Side-chain swaps in a minibinder against a Halobacteriales protein

The target is a pyridoxamine 5'-phosphate oxidase N-terminal domain-containing protein from Halobacteriales.

Target sequence: MMGHYTTRADYTYASGGLLLNLSHWDGPAKASREFGPRPKFDAFVGERMASIPEDDRDLFEKKTFAHVATMLPNGMPHVTPVWIGYDADENRLLVNTERHRRKAKNVENDPRVGVSMTDPDDPYRALSVVGEVDEITTEGAREHIDELARRYTGDDYAPEIQSERVLLKIRPDRVF

Starting binder sequence: QRSREEIDRLRALAFELASMDGELTVEEIKQFMRSLAATNPEGAAFLAELESSGEIARMTADELFQAFKRGLRELYR

Backbone model:
Amino acid sequence: MMGHYTTRADYTYASGGLLLNLSHWDGPAKASREFGPRPKFDAFVGERMASIPEDDRDLFEKKTFAHVATMLPNGMPHVTPVWIGYDADENRLLVNTERHRRKAKNVENDPRVGVSMTDPDDPYRALSVVGEVDEITTEGAREHIDELARRYTGDDYAPEIQSERVLLKIRPDRVF
Amino acid sequence: QRSREEIDRLRALAFELASMDGELTVEEIKQFMRSLAATNPEGAAFLAELESSGEIARMTADELFQAFKRGLRELYR
Repeated sequence: MMGHYTTRADYTYASGGLLLNLSHWDGPAKASREFGPRPKFDAFVGERMASIPEDDRDLFEKKTFAHVATMLPNGMPHVTPVWIGYDADENRLLVNTERHRRKAKNVENDPRVGVSMTDPDDPYRALSVVGEVDEITTEGAREHIDELARRYTGDDYAPEIQSERVLLKIRPDRVF
Repeated sequence: QRSREEIDRLRALAFELASMDGELTVEEIKQFMRSLAATNPEGAAFLAELESSGEIARMTADELFQAFKRGLRELYR
């Protein structure tokens, strides 16, 4: 329960609180002292950008079901299924949503995301991405949701647009 | 009864609904359902039945969202 929080005695355990003496924890190389945003982790987009393997690009041309994880304001994960796109020229995964939706608000507050997808023709074939949203834009967002709708449903996007469509562009930092 | 194409369209709409993150207001859910009804006769029938029952007027947004999700799932089973 008590994580790497150096907080805040906001919650001492019931004593049990199991007193793990974390002073002996050697975890990943002192990473535990770097709480909060870690600028060095975000310092070089190109150094952390991973390519989507060529053998996996077909997943973005068919009806692949993907799930995007974002961070709620309280730090809890939030996961929803999405239609997934990919821009090969920019090497960005593309998620289309409306600005008022929780996933859009989440990434405006904390850009870290995870994405997992499985091949609709072979559910044991998967692609997973850890990365960050590094652009939120309305440019091309309406055309993009129609393109996704045509791929997944055969028709342009039918539901009424309730707020700005936005395109969340996800820089892949690690690919599995 | 339903063609494979109709079932695929209903499944895709159910997936799109499931991708909504549940913080929608009742009015936003209604607008989505009206858009579905405009292009999907099965959705129009479901909405009409739900409205005629009077249940929408007393539902919270979460209840309406779950009712809509269940109703779409029943249409393509």

Every structure here is computed, and every effect comes from comparing modelled interfaces rather than from measurement.

The first design swaps binder leucine 13 to phenylalanine, methionine 20 to tryptophan and glutamine 31 to serine. Leu13 has no lasting partner, Met20 grazes target Arg101, and Gln31 grazes target Glu160 and Gln162. With these swaps, the modelled binder may well bind more avidly, so it becomes the baseline for further changes. Phe13 rests on target Ala158 and Pro159, Trp20 lies against target Arg101 and hydrogen-bonds to Gln162, and Ser31 hydrogen-bonds to target Glu160. Any of the three could be responsible.

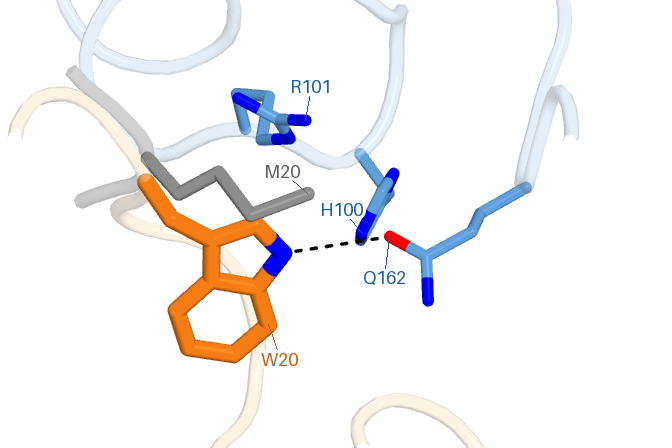
Methionine 20 to tryptophan, with the old side chain gray, the new one orange, and target His100, Arg101 and Gln162 blue. The close-ups each come from a single predicted structure, whose polar contacts are dashed; the text goes by what most predictions agree on, which may be fewer bonds.

Next come aspartate 8 to tyrosine, aspartate 21 to serine and glutamate 23 to aspartate. Asp8 touches target Thr153, and Glu23 skims target His100. Asp21, in the binder's loop, nestles among target His78, Thr80 and Arg101 through Lys103, making hydrogen bonds and a salt bridge to Lys103. Our calculations indicate that this set strongly disfavors complex formation. No reliable pose emerges, but disruption of the Asp21 network is a plausible cause.

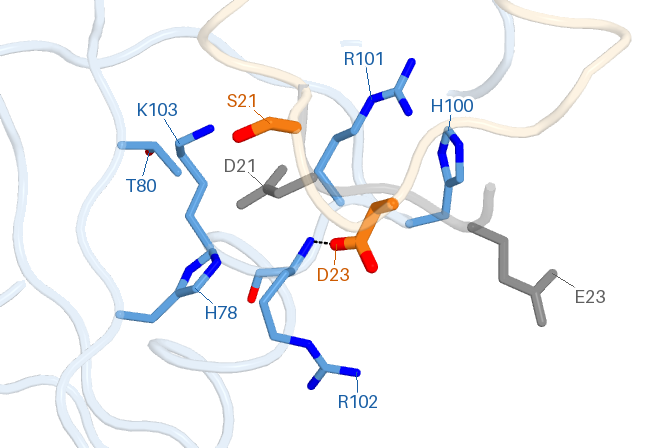
Aspartate 21 to serine and glutamate 23 to aspartate, near target His78, Thr80 and His100 through Lys103.

Another design swaps glutamate 16 to proline, phenylalanine 32 to valine and arginine 34 to leucine. Glu16 pairs with target Arg101 and hydrogen-bonds to Tyr157, Phe32 leans on target Pro159 and Gln162, and Arg34 hardly reaches target Glu160. One would expect this variant to bind far more weakly than the baseline. Its placement is uncertain. Proline lacks the backbone NH that a helix needs and may distort the binder's first helix, although the other swaps could contribute.

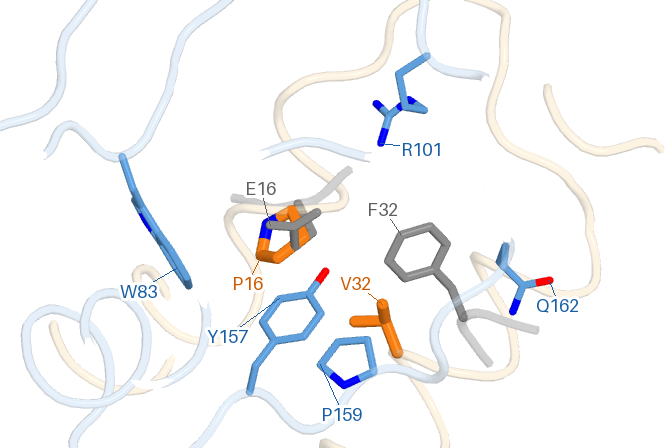
Glutamate 16 to proline and phenylalanine 32 to valine, with target Trp83, Arg101, Tyr157, Pro159 and Gln162.

Now take phenylalanine 13 to leucine, glycine 22 to alanine and phenylalanine 32 to leucine. Both phenylalanines touch the target loop around Pro159, while Gly22 brushes target His100 and Arg101. In the prediction, these swaps likely make a looser binder. Leu13 shifts to target Thr153, Ala22 meets target His100 and Arg101, and Leu32 keeps target Pro159 but loses Gln162. Binder Glu16 and Glu28 also lose polar links to target Arg101 and His100, respectively, so the cost may be spread across the interface.

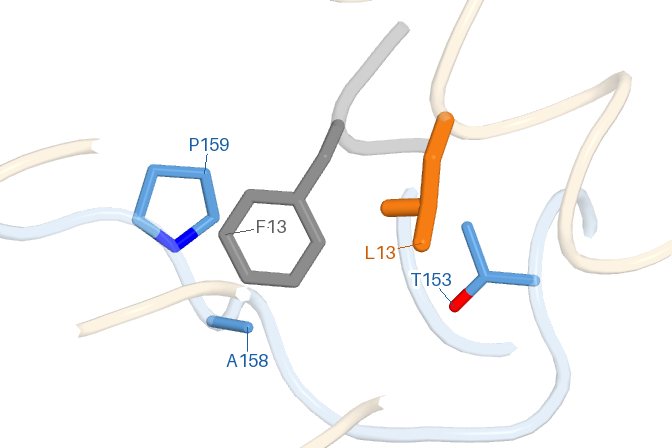
Phenylalanine 13 to leucine, beside target Thr153, Ala158 and Pro159.

The next swaps are aspartate 8 to glutamate, leucine 10 to methionine and aspartate 21 to tyrosine. Asp8 rests on target Thr153, Leu10 has no regular partner, and Asp21 links target His78 and Lys103. With these changes, the binder is predicted to bind much less avidly. There is no trustworthy pose to inspect, though a bulky, neutral tyrosine seems a poor match for a site holding a small carboxylate.

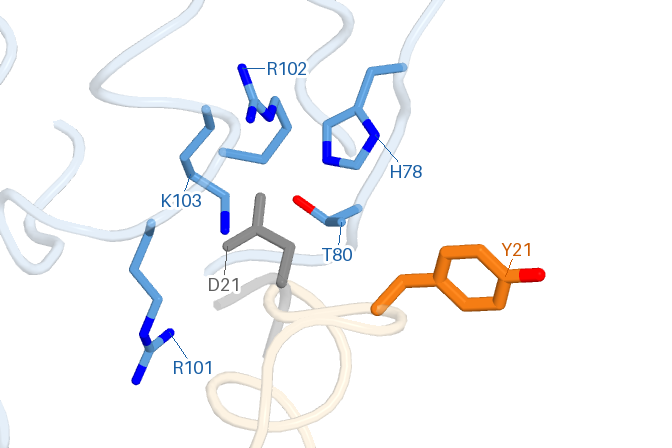
Aspartate 21 to tyrosine, overlaid on the baseline pose near target His78, Arg102 and Lys103.

Tryptophan 20 to arginine is tried alone, replacing the ring that lies on target Arg101 and hydrogen-bonds to Gln162. Our calculations indicate that the swap disfavors complex formation. Arg20 finds a salt bridge with target Glu98 and still touches Arg101, but repulsion between the two arginines may outweigh that gain. Binder Glu16 also loses its salt bridge, and binder Asp21 its hydrogen bond to target His78.

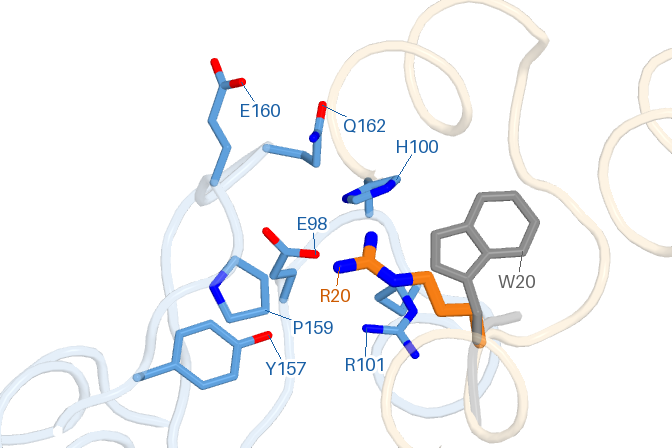
Tryptophan 20 to arginine, with target Glu98, Arg101 and Gln162 among the surrounding residues.

The same Trp20, with its contacts to target Arg101 and Gln162, is now changed from tryptophan 20 to phenylalanine. One would expect this variant to bind far more tightly, and it becomes the baseline. Phe20 stays against target Arg101 without the hydrogen bond to Gln162. Binder Ala12, Glu16 and Ala18 gain contact with target Tyr152, Trp83 and Pro81, respectively, while a few contacts lapse, including the Glu16 salt bridge. The smaller ring probably keeps an aromatic face against arginine while letting the first helix seat better.

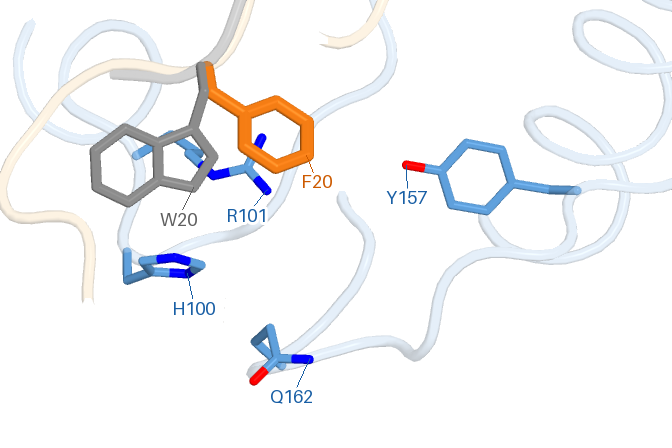
Tryptophan 20 to phenylalanine, near target His100, Arg101, Tyr157 and Gln162.

The following design swaps arginine 9 to lysine, phenylalanine 13 to leucine and serine 35 to alanine. Arg9 pairs with target Asp155 and hydrogen-bonds to the Thr153 backbone, Phe13 now lacks a stable partner, and Ser35 sits on target Ala158 and Pro159. As modelled, the combination likely makes a tighter binder, and it is carried forward as the baseline. Lys9 keeps the salt bridge, Lys9 and Leu13 both touch target Thr153, and Ala35 retains serine's neighbors. Binder Arg34 gains a salt bridge with target Glu160. Alanine may suit both the helix and that nonpolar patch, but its effect is not isolated.

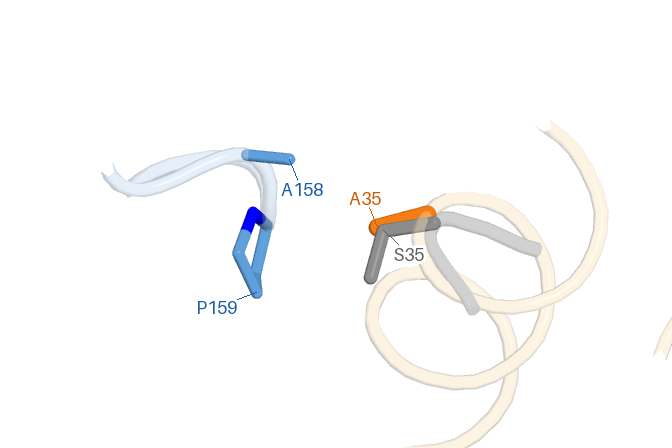
Serine 35 to alanine, beside target Ala158 and Pro159.

Glutamate 16 to leucine replaces a side chain that lies against target Trp83 and Tyr157 and hydrogen-bonds to the latter. With this swap, the modelled binder may well bind far less avidly. Leu16 touches both rings but cannot form the hydrogen bond, suggesting that nonpolar contact alone is insufficient here. New salt bridges from binder Glu23 to target Arg102 and Lys105 do not compensate.

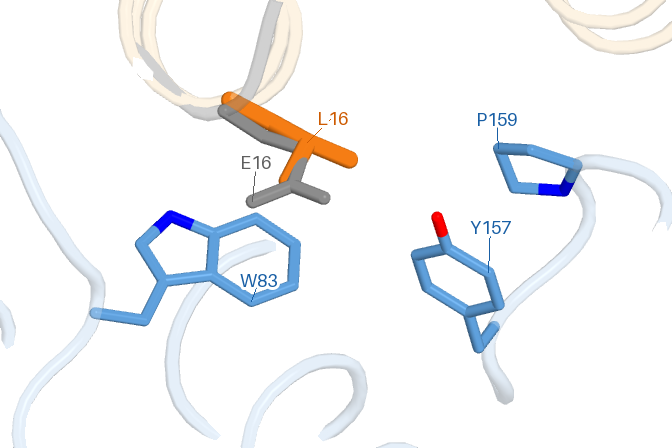
Glutamate 16 to leucine, with target Trp83, Tyr157 and Pro159.

Next are lysine 9 to asparagine, alanine 12 to serine and phenylalanine 20 to leucine. Lys9 pairs with target Asp155, Ala12 fits against target Tyr152 and Thr153, and Phe20 covers target Arg101. Our calculations indicate that these swaps heavily disfavor complex formation. Asn9 hydrogen-bonds to target Lys63 and the Thr153 backbone, Ser12 bonds to the target's Tyr152 backbone, and Leu20 still touches Arg101. Losing the salt bridge, the aromatic face or both may cost more than the new hydrogen bonds return.

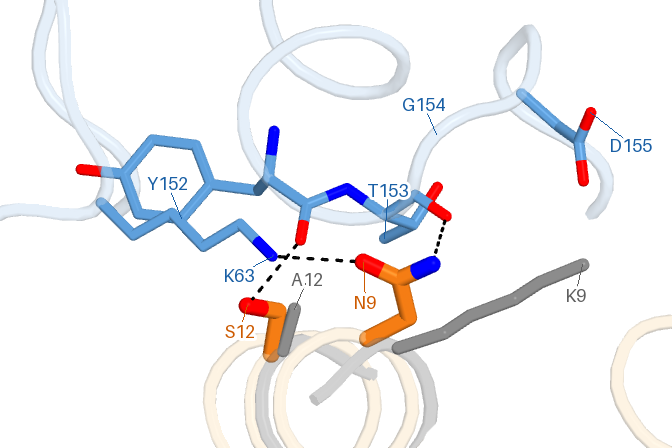
Alanine 12 to serine and lysine 9 to asparagine, near target Lys63 and Tyr152 through Asp155.

Another design combines glutamate 16 to aspartate, aspartate 21 to tyrosine and leucine 36 to aspartate. Glu16 meets target Trp83 and Tyr157, Asp21 holds its network around target Lys103, and Leu36 makes no consistent target contact. One would expect much weaker binding than the baseline's. The model cannot place this binder with confidence, perhaps because two polar anchors change at once.

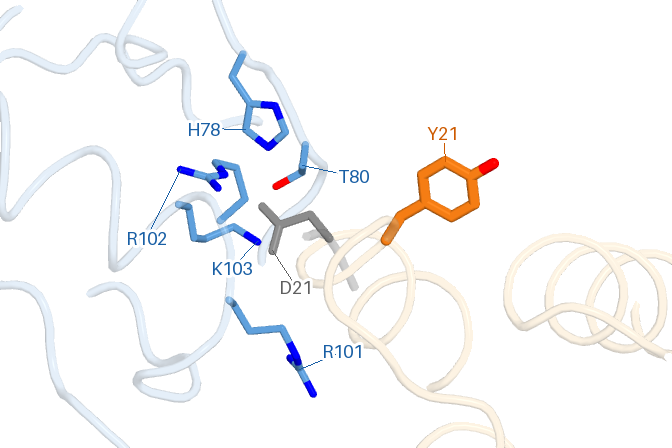
Aspartate 21 to tyrosine, superimposed on the baseline pose with target His78, Thr80 and Arg101 through Lys103.

Aspartate 21 to tyrosine also appears with leucine 13 to tryptophan and asparagine 40 to serine. Asp21 bonds to target His78, Arg102 and Lys103, Leu13 touches target Thr153, and Asn40 has no steady partner. The prediction is that these likely make a far looser binder. Trp13 reaches target Thr153 and Pro159, but neither Tyr21 nor Ser40 keeps hold of the target. The missing aspartate network is the likeliest explanation.

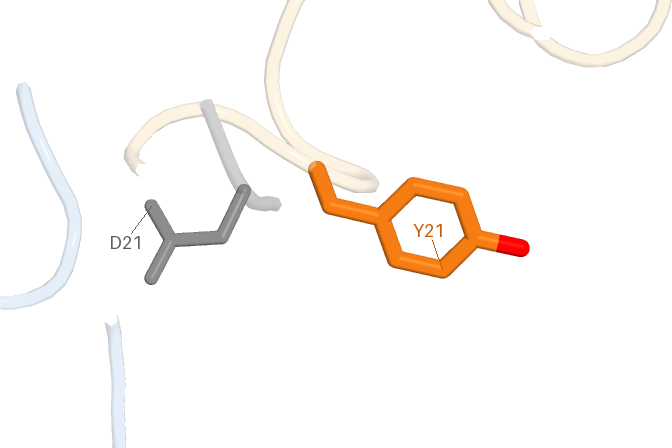
Aspartate 21 to tyrosine, with the baseline binder laid onto the new pose and no target residue near enough to draw.

Aspartate 21 to glutamine changes only the residue bonded to target His78, Arg102 and Lys103. With this swap, the binder is predicted to bind much less avidly, and no dependable pose results. Glutamine can hydrogen-bond, but it is longer and neutral, so the site appears to need aspartate's charge, its short reach or both.

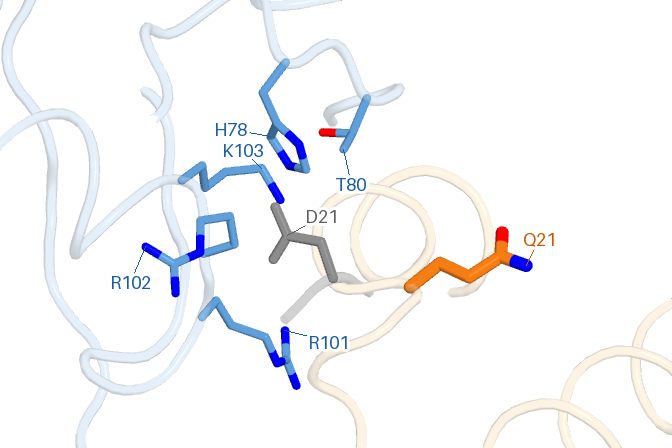
Aspartate 21 to glutamine, overlaid on the baseline pose beside target His78, Arg102 and Lys103.

Phenylalanine 20 to aspartate puts an acid where the ring meets target Arg101. Our calculations indicate that this strongly disfavors complex formation. The binder's position is too uncertain to read contacts from, but an opposite charge apparently cannot substitute for the ring's broad surface.

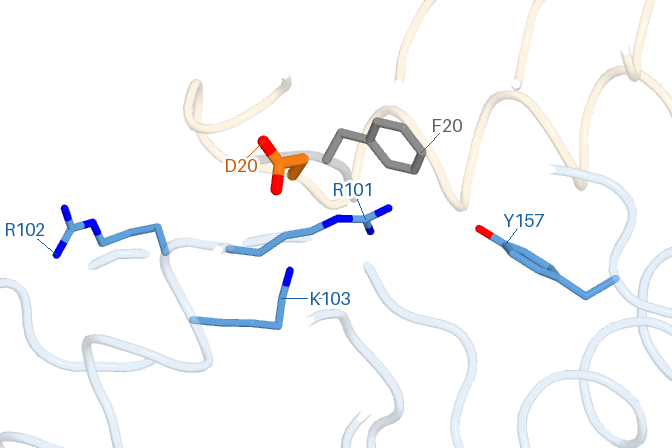
Phenylalanine 20 to aspartate, with target Arg101, Arg102, Lys103 and Tyr157.

Now consider aspartate 8 to leucine, aspartate 21 to valine and alanine 35 to serine. Asp8 just brushes target Lys63, Asp21 occupies the site by target His78 and Lys103, and Ala35 rests on target Ala158 and Pro159. One would expect this variant to bind far more weakly. It has no convincing docked arrangement. Valine offers neither charge nor side-chain hydrogen bonds, a likely cause given the other results at position 21.

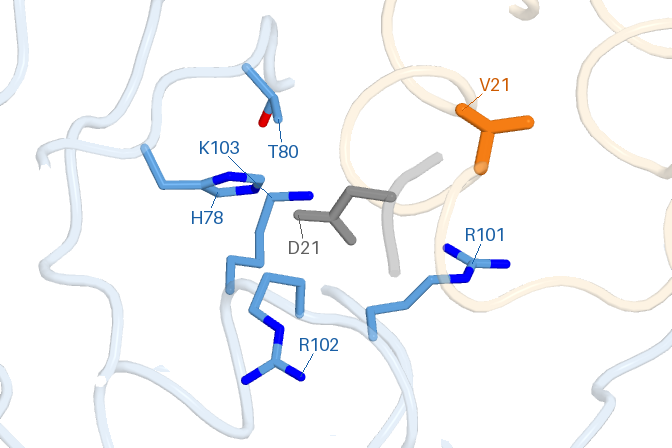
Aspartate 21 to valine, placed on the baseline pose near target His78, Thr80 and Lys103.

Phenylalanine 20 to glutamine exchanges the ring on target Arg101 for a flexible amide. As computed, this likely makes a much looser binder. Gln20 hydrogen-bonds to Arg101, while binder Asp21 loses its bond to target His78 and binder Leu13 leaves target Thr153. The ring may therefore help position the neighboring interface as well.

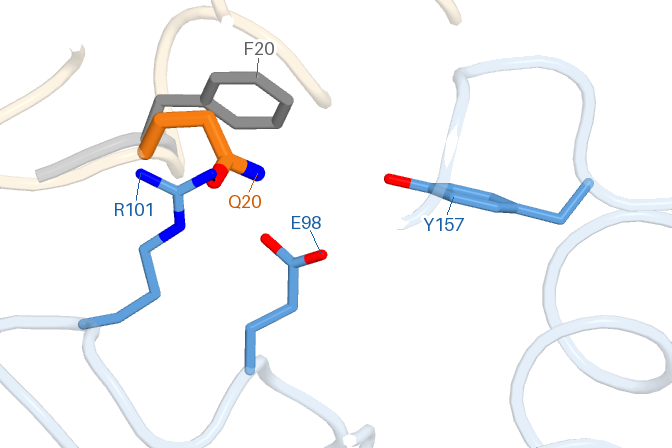
Phenylalanine 20 to glutamine, beside target Glu98, Arg101 and Tyr157.

A further design swaps serine 19 to aspartate, glutamate 28 to lysine and alanine 35 to glutamine. Ser19 bonds through its backbone to target Lys103, Glu28 pairs with target Arg101 and hydrogen-bonds to His100, and Ala35 touches target Ala158 and Pro159. With these swaps, the modelled binder may well bind far less avidly. No clear pose is available. Reversing the charge beside target Arg101 could be responsible, as could crowding at either small residue.

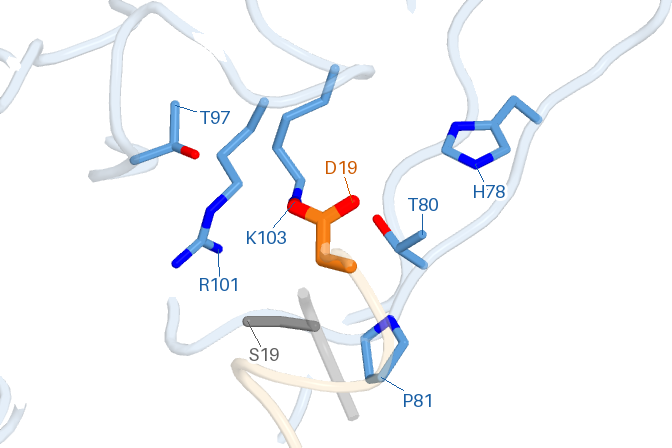
Serine 19 to aspartate, with target His78, Thr80, Pro81, Thr97, Arg101 and Lys103.

Glutamate 16 to tyrosine replaces the acid that lies on target Trp83 and hydrogen-bonds to Tyr157. Our calculations indicate that this sharply disfavors complex formation. Tyr16 touches both rings and hydrogen-bonds to target Arg165, but the bond to Tyr157 is gone, and binder Phe15 loses target Val82. As with leucine, contact with the rings seems unable to replace the carboxylate.

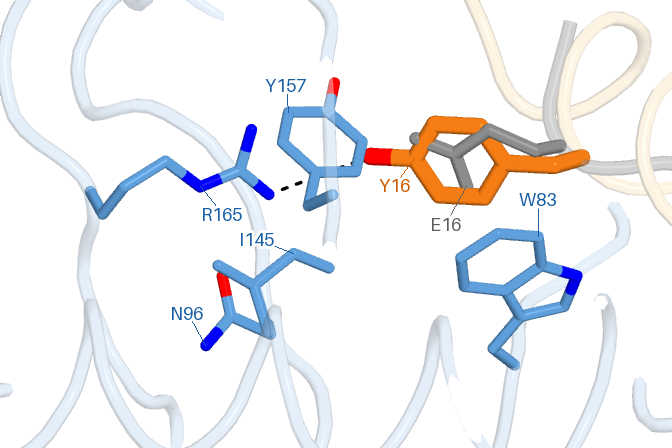
Glutamate 16 to tyrosine, near target Trp83, Asn96, Ile145, Tyr157 and Arg165.

The best design overall carries arginine 9 to lysine, methionine 20 to phenylalanine, glutamine 31 to serine and serine 35 to alanine. It is predicted to bind far better than the start, with a confidently modelled interface.

Its sequence: QRSREEIDKLRALAFELASFDGELTVEEIKSFMRALAATNPEGAAFLAELESSGEIARMTADELFQAFKRGLRELYR

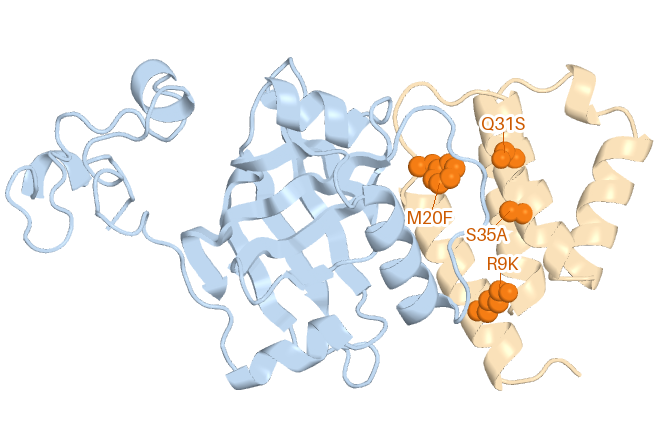
The whole final complex, with the target pale blue, the binder pale orange and side chains that differ from the start as orange spheres.

Against this target, the predictions most clearly favor three binder residues, each tested by single swaps. Position 20 wants a compact aromatic ring against target Arg101, with phenylalanine well ahead of tryptophan. Position 21 wants aspartate for target His78, Lys103 and the adjoining backbone. Position 16 wants glutamate, lying on target Trp83 and hydrogen-bonding to Tyr157.

The supporting positions are less firmly established. The favored model has binder Phe15 on the target's nonpolar patch of Phe65, Pro81, Val82 and Trp83, small residues at binder positions 12 and 35, and binder Lys9, Glu28 and Arg34 paired with target Asp155, Arg101 and Glu160, respectively. The predictions argue against replacing binder Asp21 or Glu16, and against charged, polar or aliphatic side chains at position 20, even when the swap brings a new hydrogen bond or salt bridge.